The target is a VOC domain-containing protein.

Target sequence: MILSLNWITLRVRDLEASLNFYHGILGLPIERRFESRGKQIVMLGTAEQPKVELIQANDQAVKPECGVSIGFEVKSLDEAIEYLKSRGIPVLRGPVTPNPQLRFFYILDPDGFEVQLAEHS

Starting minibinder: GLENATPKAQKKARAKQRKFVLKMARAWRKGKKGKVKRLERELRRLERKFERDARRIKKAGGNIPKKVDRAARKFQRKLERVLKRN

All structures and binding outcomes here are computed predictions, and none has been checked by experiment.

## Candidate 1

Q: On the binder's second helix, E40 forms a salt bridge with target K85, and R44 hydrogen-bonds to the backbone of target V91. What does E40→Q + R44→P do?

A: Predicted binding is much weaker, with no reliable pose, so the start remains the running best. Glutamine lacks the charge for a salt bridge and proline tends to break helices, so either swap could be responsible.

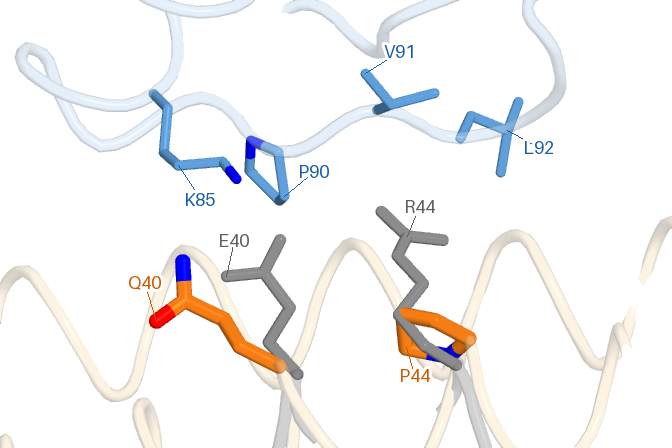
E40→Q + R44→P overlaid on the earlier pose, with old side chains gray, new ones orange, and target K85, P90, V91 and L92 blue. The close-ups each come from a single predicted structure, whose polar contacts are dashed; a bond that most other predictions lack is treated as absent in the text.

## Candidate 2

Q: W28, on the binder's first helix, rests against target S86, R87 and G88 and hydrogen-bonds to the R87 backbone. How does W28→S + R44→N fare, given that it also changes the partner of target V91?

A: The modelled interaction gets weaker and the binder's placement becomes uncertain. Both replacements may be too short to reach the old partners.

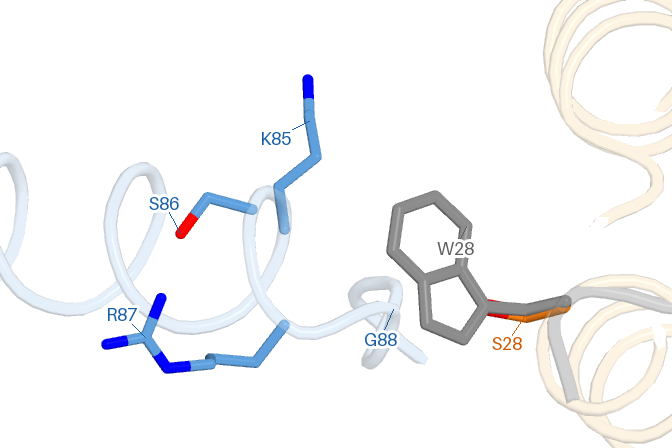
W28→S overlaid on the earlier pose, beside target K85, S86, R87 and G88.

## Candidate 3

Q: On the binder's first helix, Q17 only grazes target L92, while M24 lies against target P90. What follows from Q17→L + M24→N?

A: The pair is predicted to be very damaging, and no dependable pose emerges. Short, polar asparagine probably covers the proline ring poorly, though the leucine may contribute too.

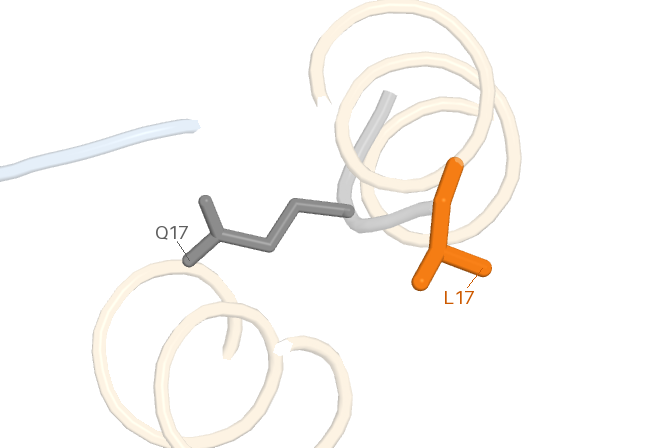
Q17→L overlaid on the earlier pose, with no target residue near enough to draw.

## Candidate 4

Q: Also on the binder's first helix, K8 has no lasting target contact, and V21 touches target L92 and L108. What about K8→P + V21→A?

A: Predicted binding is stronger, making this the running best. Binder P8 stays out of contact, A21 keeps target L108, and the pose shifts. Binder A25 now meets target P110, and binder W28 trades target S86 for N20 and F21. Binder R18 leaves target L108, while binder R14 escapes the like charge of target R93. The smaller alanine plausibly lets the helix settle differently, although the swaps are not tested separately.

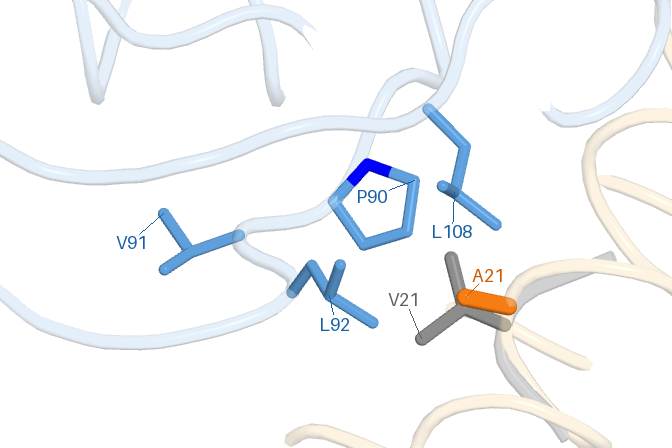
V21→A beside target P90, V91, L92 and L108.

## Candidate 5

Q: Binder R44 now forms a salt bridge with target E82 but also sits near the positive target K85. What happens when R44→E reverses its charge?

A: Predicted binding is sharply reduced, leaving no convincing pose. Glutamate may be repelled by target E82, but with K85 offering it a partner, local charge is an incomplete explanation.

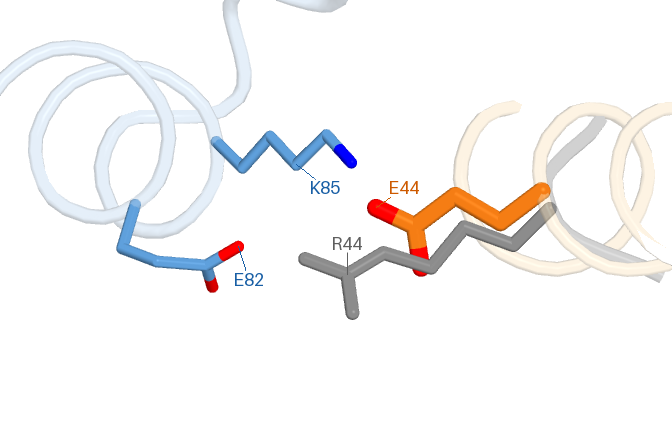
R44→E overlaid on the earlier pose, near target E82 and K85.

## Candidate 6

Q: Binder A21 touches target L108. Binder R29 lies against target D14, A17, P110 and the like-charged R13, hydrogen-bonds to the P110 backbone and forms a salt bridge with D111. How does A21→V + R29→K compare?

A: This pair is expected to hurt. Binder V21 touches target L92, and binder K29 holds no stable contact. The pose shifts toward its starting contacts: binder A25 loses target P110, binder W28 leaves target N20 and F21 for S86 and R87, and binder R14 again nears target R93. Valine's bulk may displace the helix, or lysine may fail to reproduce arginine's hydrogen bonding despite sharing its charge.

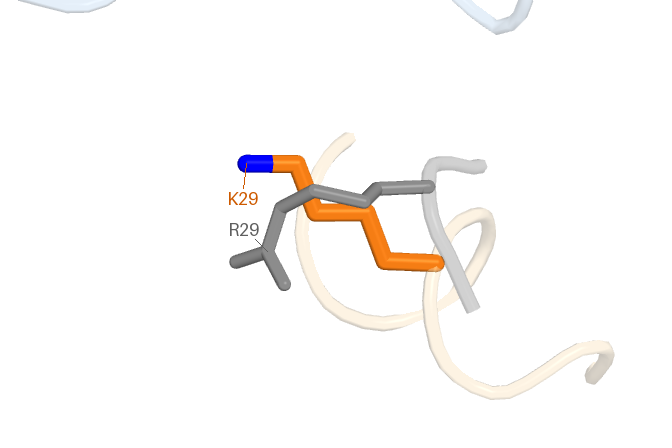
R29→K with the old binder overlaid on the new pose and no target residue near enough to draw.

## Candidate 7

Q: Binder Q17 has no regular partner, and binder A25 sits against target P110. What is the effect of Q17→R + A25→R?

A: The modelled interaction gets far weaker, and the binder cannot be placed with confidence. A likely reason is that arginine is too large for the space alanine occupies against the target loop, though the added positive charge could also matter.

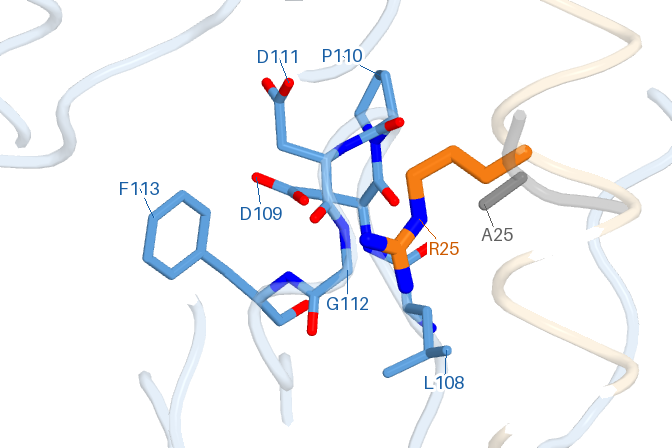
A25→R overlaid on the earlier pose, beside target L108 through F113.

## Candidate 8

Q: Binder M24 covers target P90. Binder W28 nestles among target N20, F21, I25, G88, I89 and P110, still hydrogen-bonded to the R87 backbone. What does M24→N + W28→Q bring?

A: Predicted binding is much weaker, without a trustworthy pose. Both swaps put smaller, polar groups against largely nonpolar surface, which probably sacrifices hydrophobic packing.

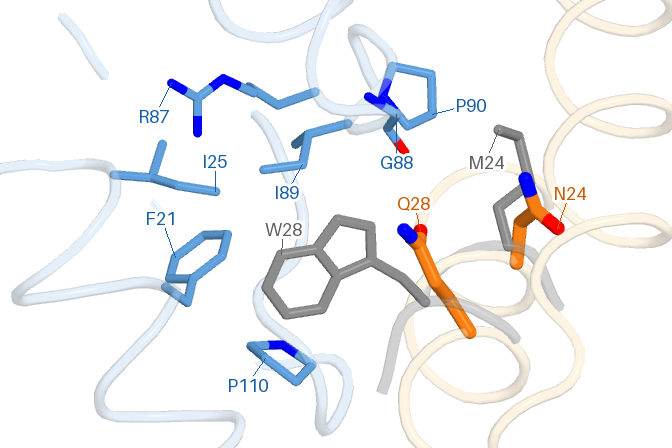
M24→N + W28→Q overlaid on the earlier pose, among target F21, I25, R87 through P90, and P110.

## Candidate 9

Q: In the running best, binder E40 only brushes target K85. Does E40→Y help or hurt?

A: It is expected to hurt badly. There is no reliable pose to show why, but a rigid aromatic ring may fit poorly here.

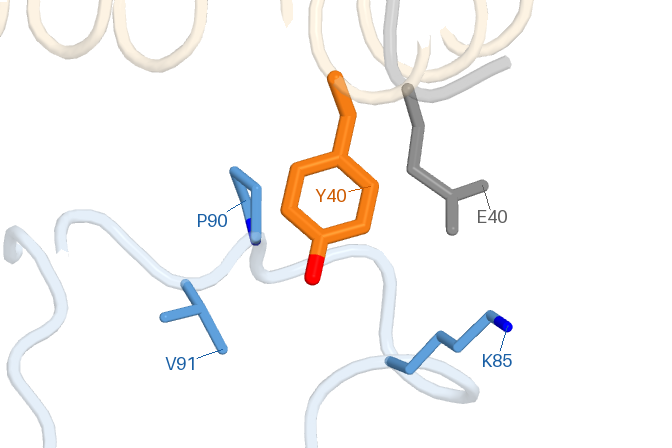
E40→Y near target K85, P90 and V91.

## Candidate 10

Q: Binder W28 occupies the pocket around target F21, I25 and I89. How does W28→I, which keeps the position hydrophobic, perform?

A: This single swap is predicted to be highly damaging, and the pose becomes uncertain. Hydrophobicity alone seems insufficient: isoleucine has neither the broad ring nor the NH group that bonds to the backbone of target R87.

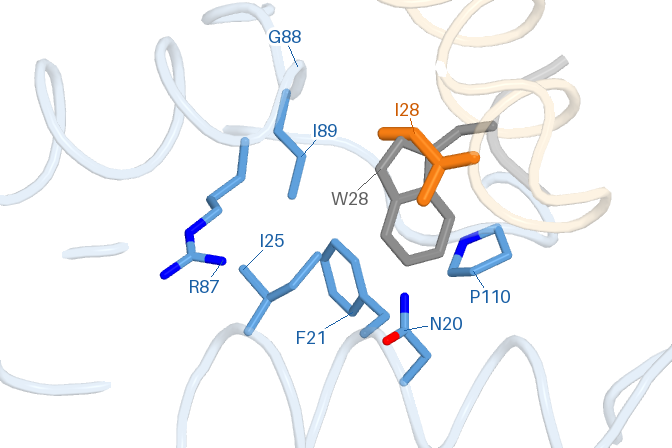
W28→I among target N20, F21, I25, R87, G88, I89 and P110.

## Candidate 11

Q: R26, on the binder's first helix, skims target P110, while binder R44 pairs with target E82 close to K85. What comes of R26→E + R44→E?

A: Predicted binding is improved, and both swaps enter the running best. Binder E44 forms a salt bridge with target K85, while binder E26 still only skims target P110. Since R26→E is the sole difference from candidate 5, it is what makes the glutamate at 44 acceptable. Its contacts do not explain this, though reducing the binder's large positive charge may play a part.

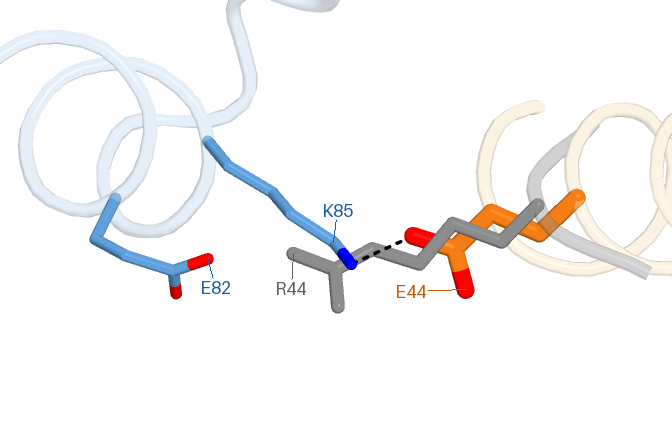
R44→E beside target E82 and K85.

## Candidate 12

Q: Binder A21 still meets target L108, and binder W28 keeps its pocket and its bond to target R87. Where does A21→V + W28→K lead?

A: The modelled interaction gets much weaker, with no settled pose. Burying a charged lysine beside target F21 and I25 is probably costly, and valine may add crowding.

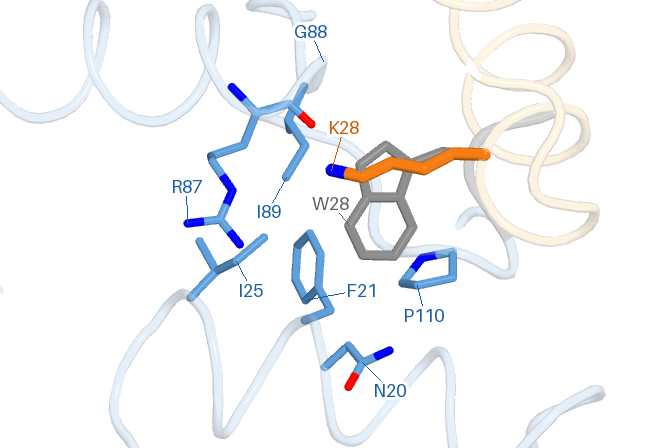
W28→K overlaid on the earlier pose, among target N20, F21, I25, R87, G88, I89 and P110.

## Candidate 13

Q: Binder M24 leans on target P90. What does M24→S do by itself?

A: Predicted binding is greatly reduced, and no credible pose remains. Serine is probably too small and polar to cover the proline ring, which also fits both candidates carrying asparagine here.

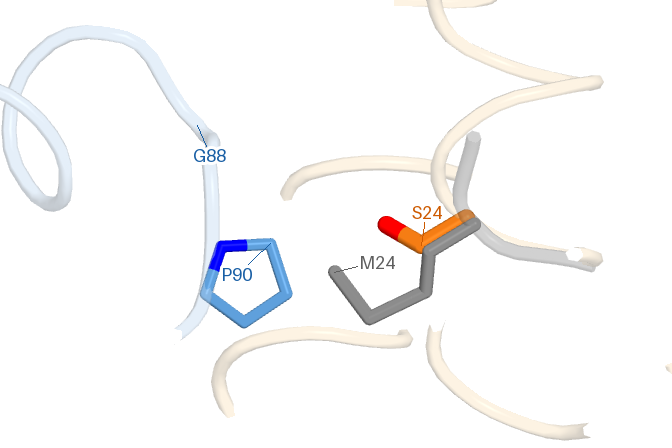
M24→S near target G88 and P90.

## Candidate 14

Q: With binder A21 on target L108 and binder W28 in the pocket by target F21, how does A21→V + W28→Q turn out?

A: The combination is predicted to be severely damaging, leaving the placement unresolved. Glutamine can donate a hydrogen bond but presumably cannot fill the pocket as tryptophan does. Valine's share cannot be separated out.

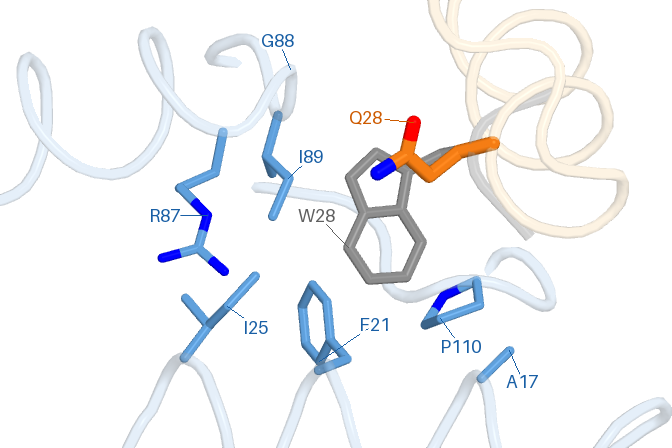
W28→Q overlaid on the earlier pose, among target A17, F21, I25, R87, G88, I89 and P110.

## Candidate 15

Q: Binder E40 now rests against target K85, whose salt bridge is with binder E44. What changes with E40→M?

A: Predicted binding is much stronger, and this becomes the running best. Binder M40 keeps target K85 and also reaches G88, I89 and P90. A flexible, nonpolar chain probably molds to this loop better than a charged one, and perhaps better than the rigid tyrosine tried in an earlier background.

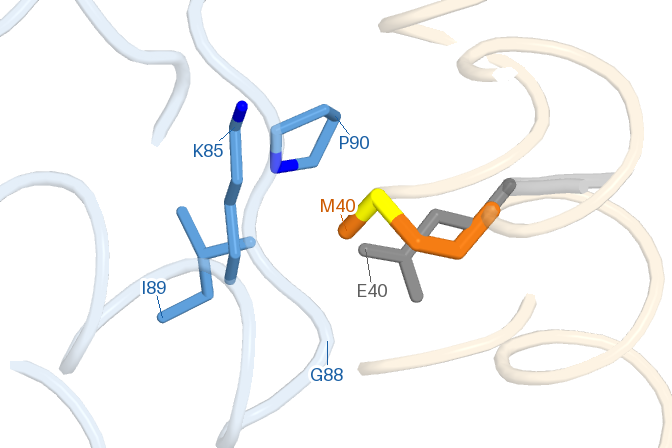
E40→M beside target K85, G88, I89 and P90.

## Candidate 16

Q: Binder A25 touches target P110, and binder M40 spans target K85, G88, I89 and P90. What results from A25→Y + M40→R?

A: These swaps are expected to hurt greatly, and they yield no dependable pose. Tyrosine may crowd target P110, while arginine would bring a positive charge next to target K85.

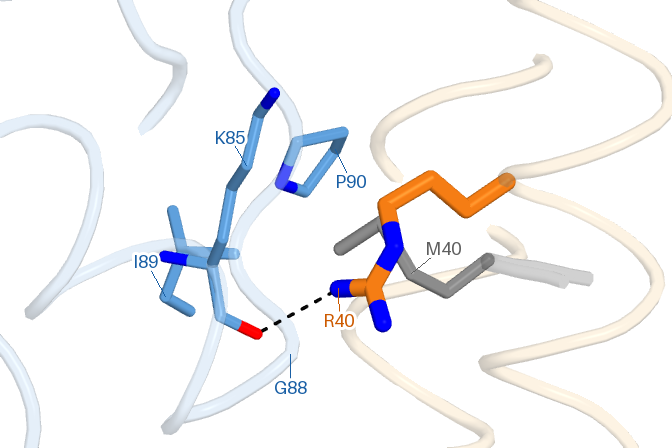
M40→R beside target K85, G88, I89 and P90.

## What the predictions favor

The overall best is candidate 15, which carries K8→P + V21→A + R26→E + E40→M + R44→E and has far stronger predicted binding than the start.

Final sequence: GLENATPPAQKKARAKQRKFALKMAEAWRKGKKGKVKRLMRELERLERKFERDARRIKKAGGNIPKKVDRAARKFQRKLERVLKRN

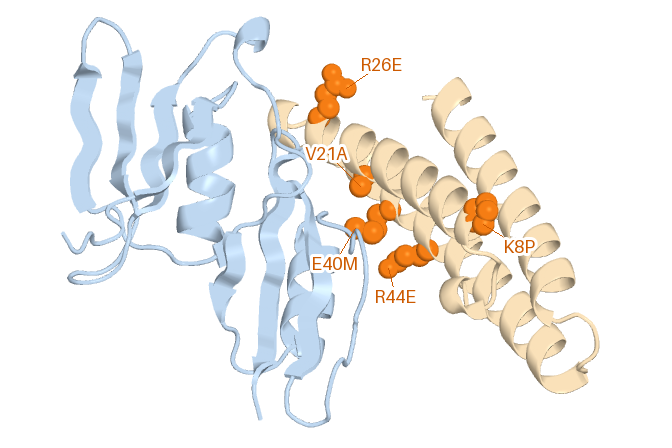
The whole final complex, with the target pale blue, the binder pale orange and side chains that differ from the start as orange spheres.

On the binder's first helix, the predictions favor tryptophan at 28, filling the pocket by target F21 and I25 and bonding to the R87 backbone. They favor methionine at 24 over target P90. Small alanines at 21 and 25, facing target L108 and P110, and arginine at 29, paired with target D111, also appear preferred, although that evidence comes only from paired swaps.

On the binder's second helix, the predictions favor flexible, nonpolar methionine at 40 against the target's G88 to P90 loop. Glutamate at 44 pairs with target K85, but is favored here only alongside binder E26. Binder R18 forms a salt bridge with target E114, and binder L22, V36 and L43 add packing, though no candidate varies these.

The predictions argue against replacing binder W28, placing short polar residues at 24 or putting tyrosine at 40. Less directly, they also disfavor bulk at 21 or 25, positive charge at 40 and proline at 44.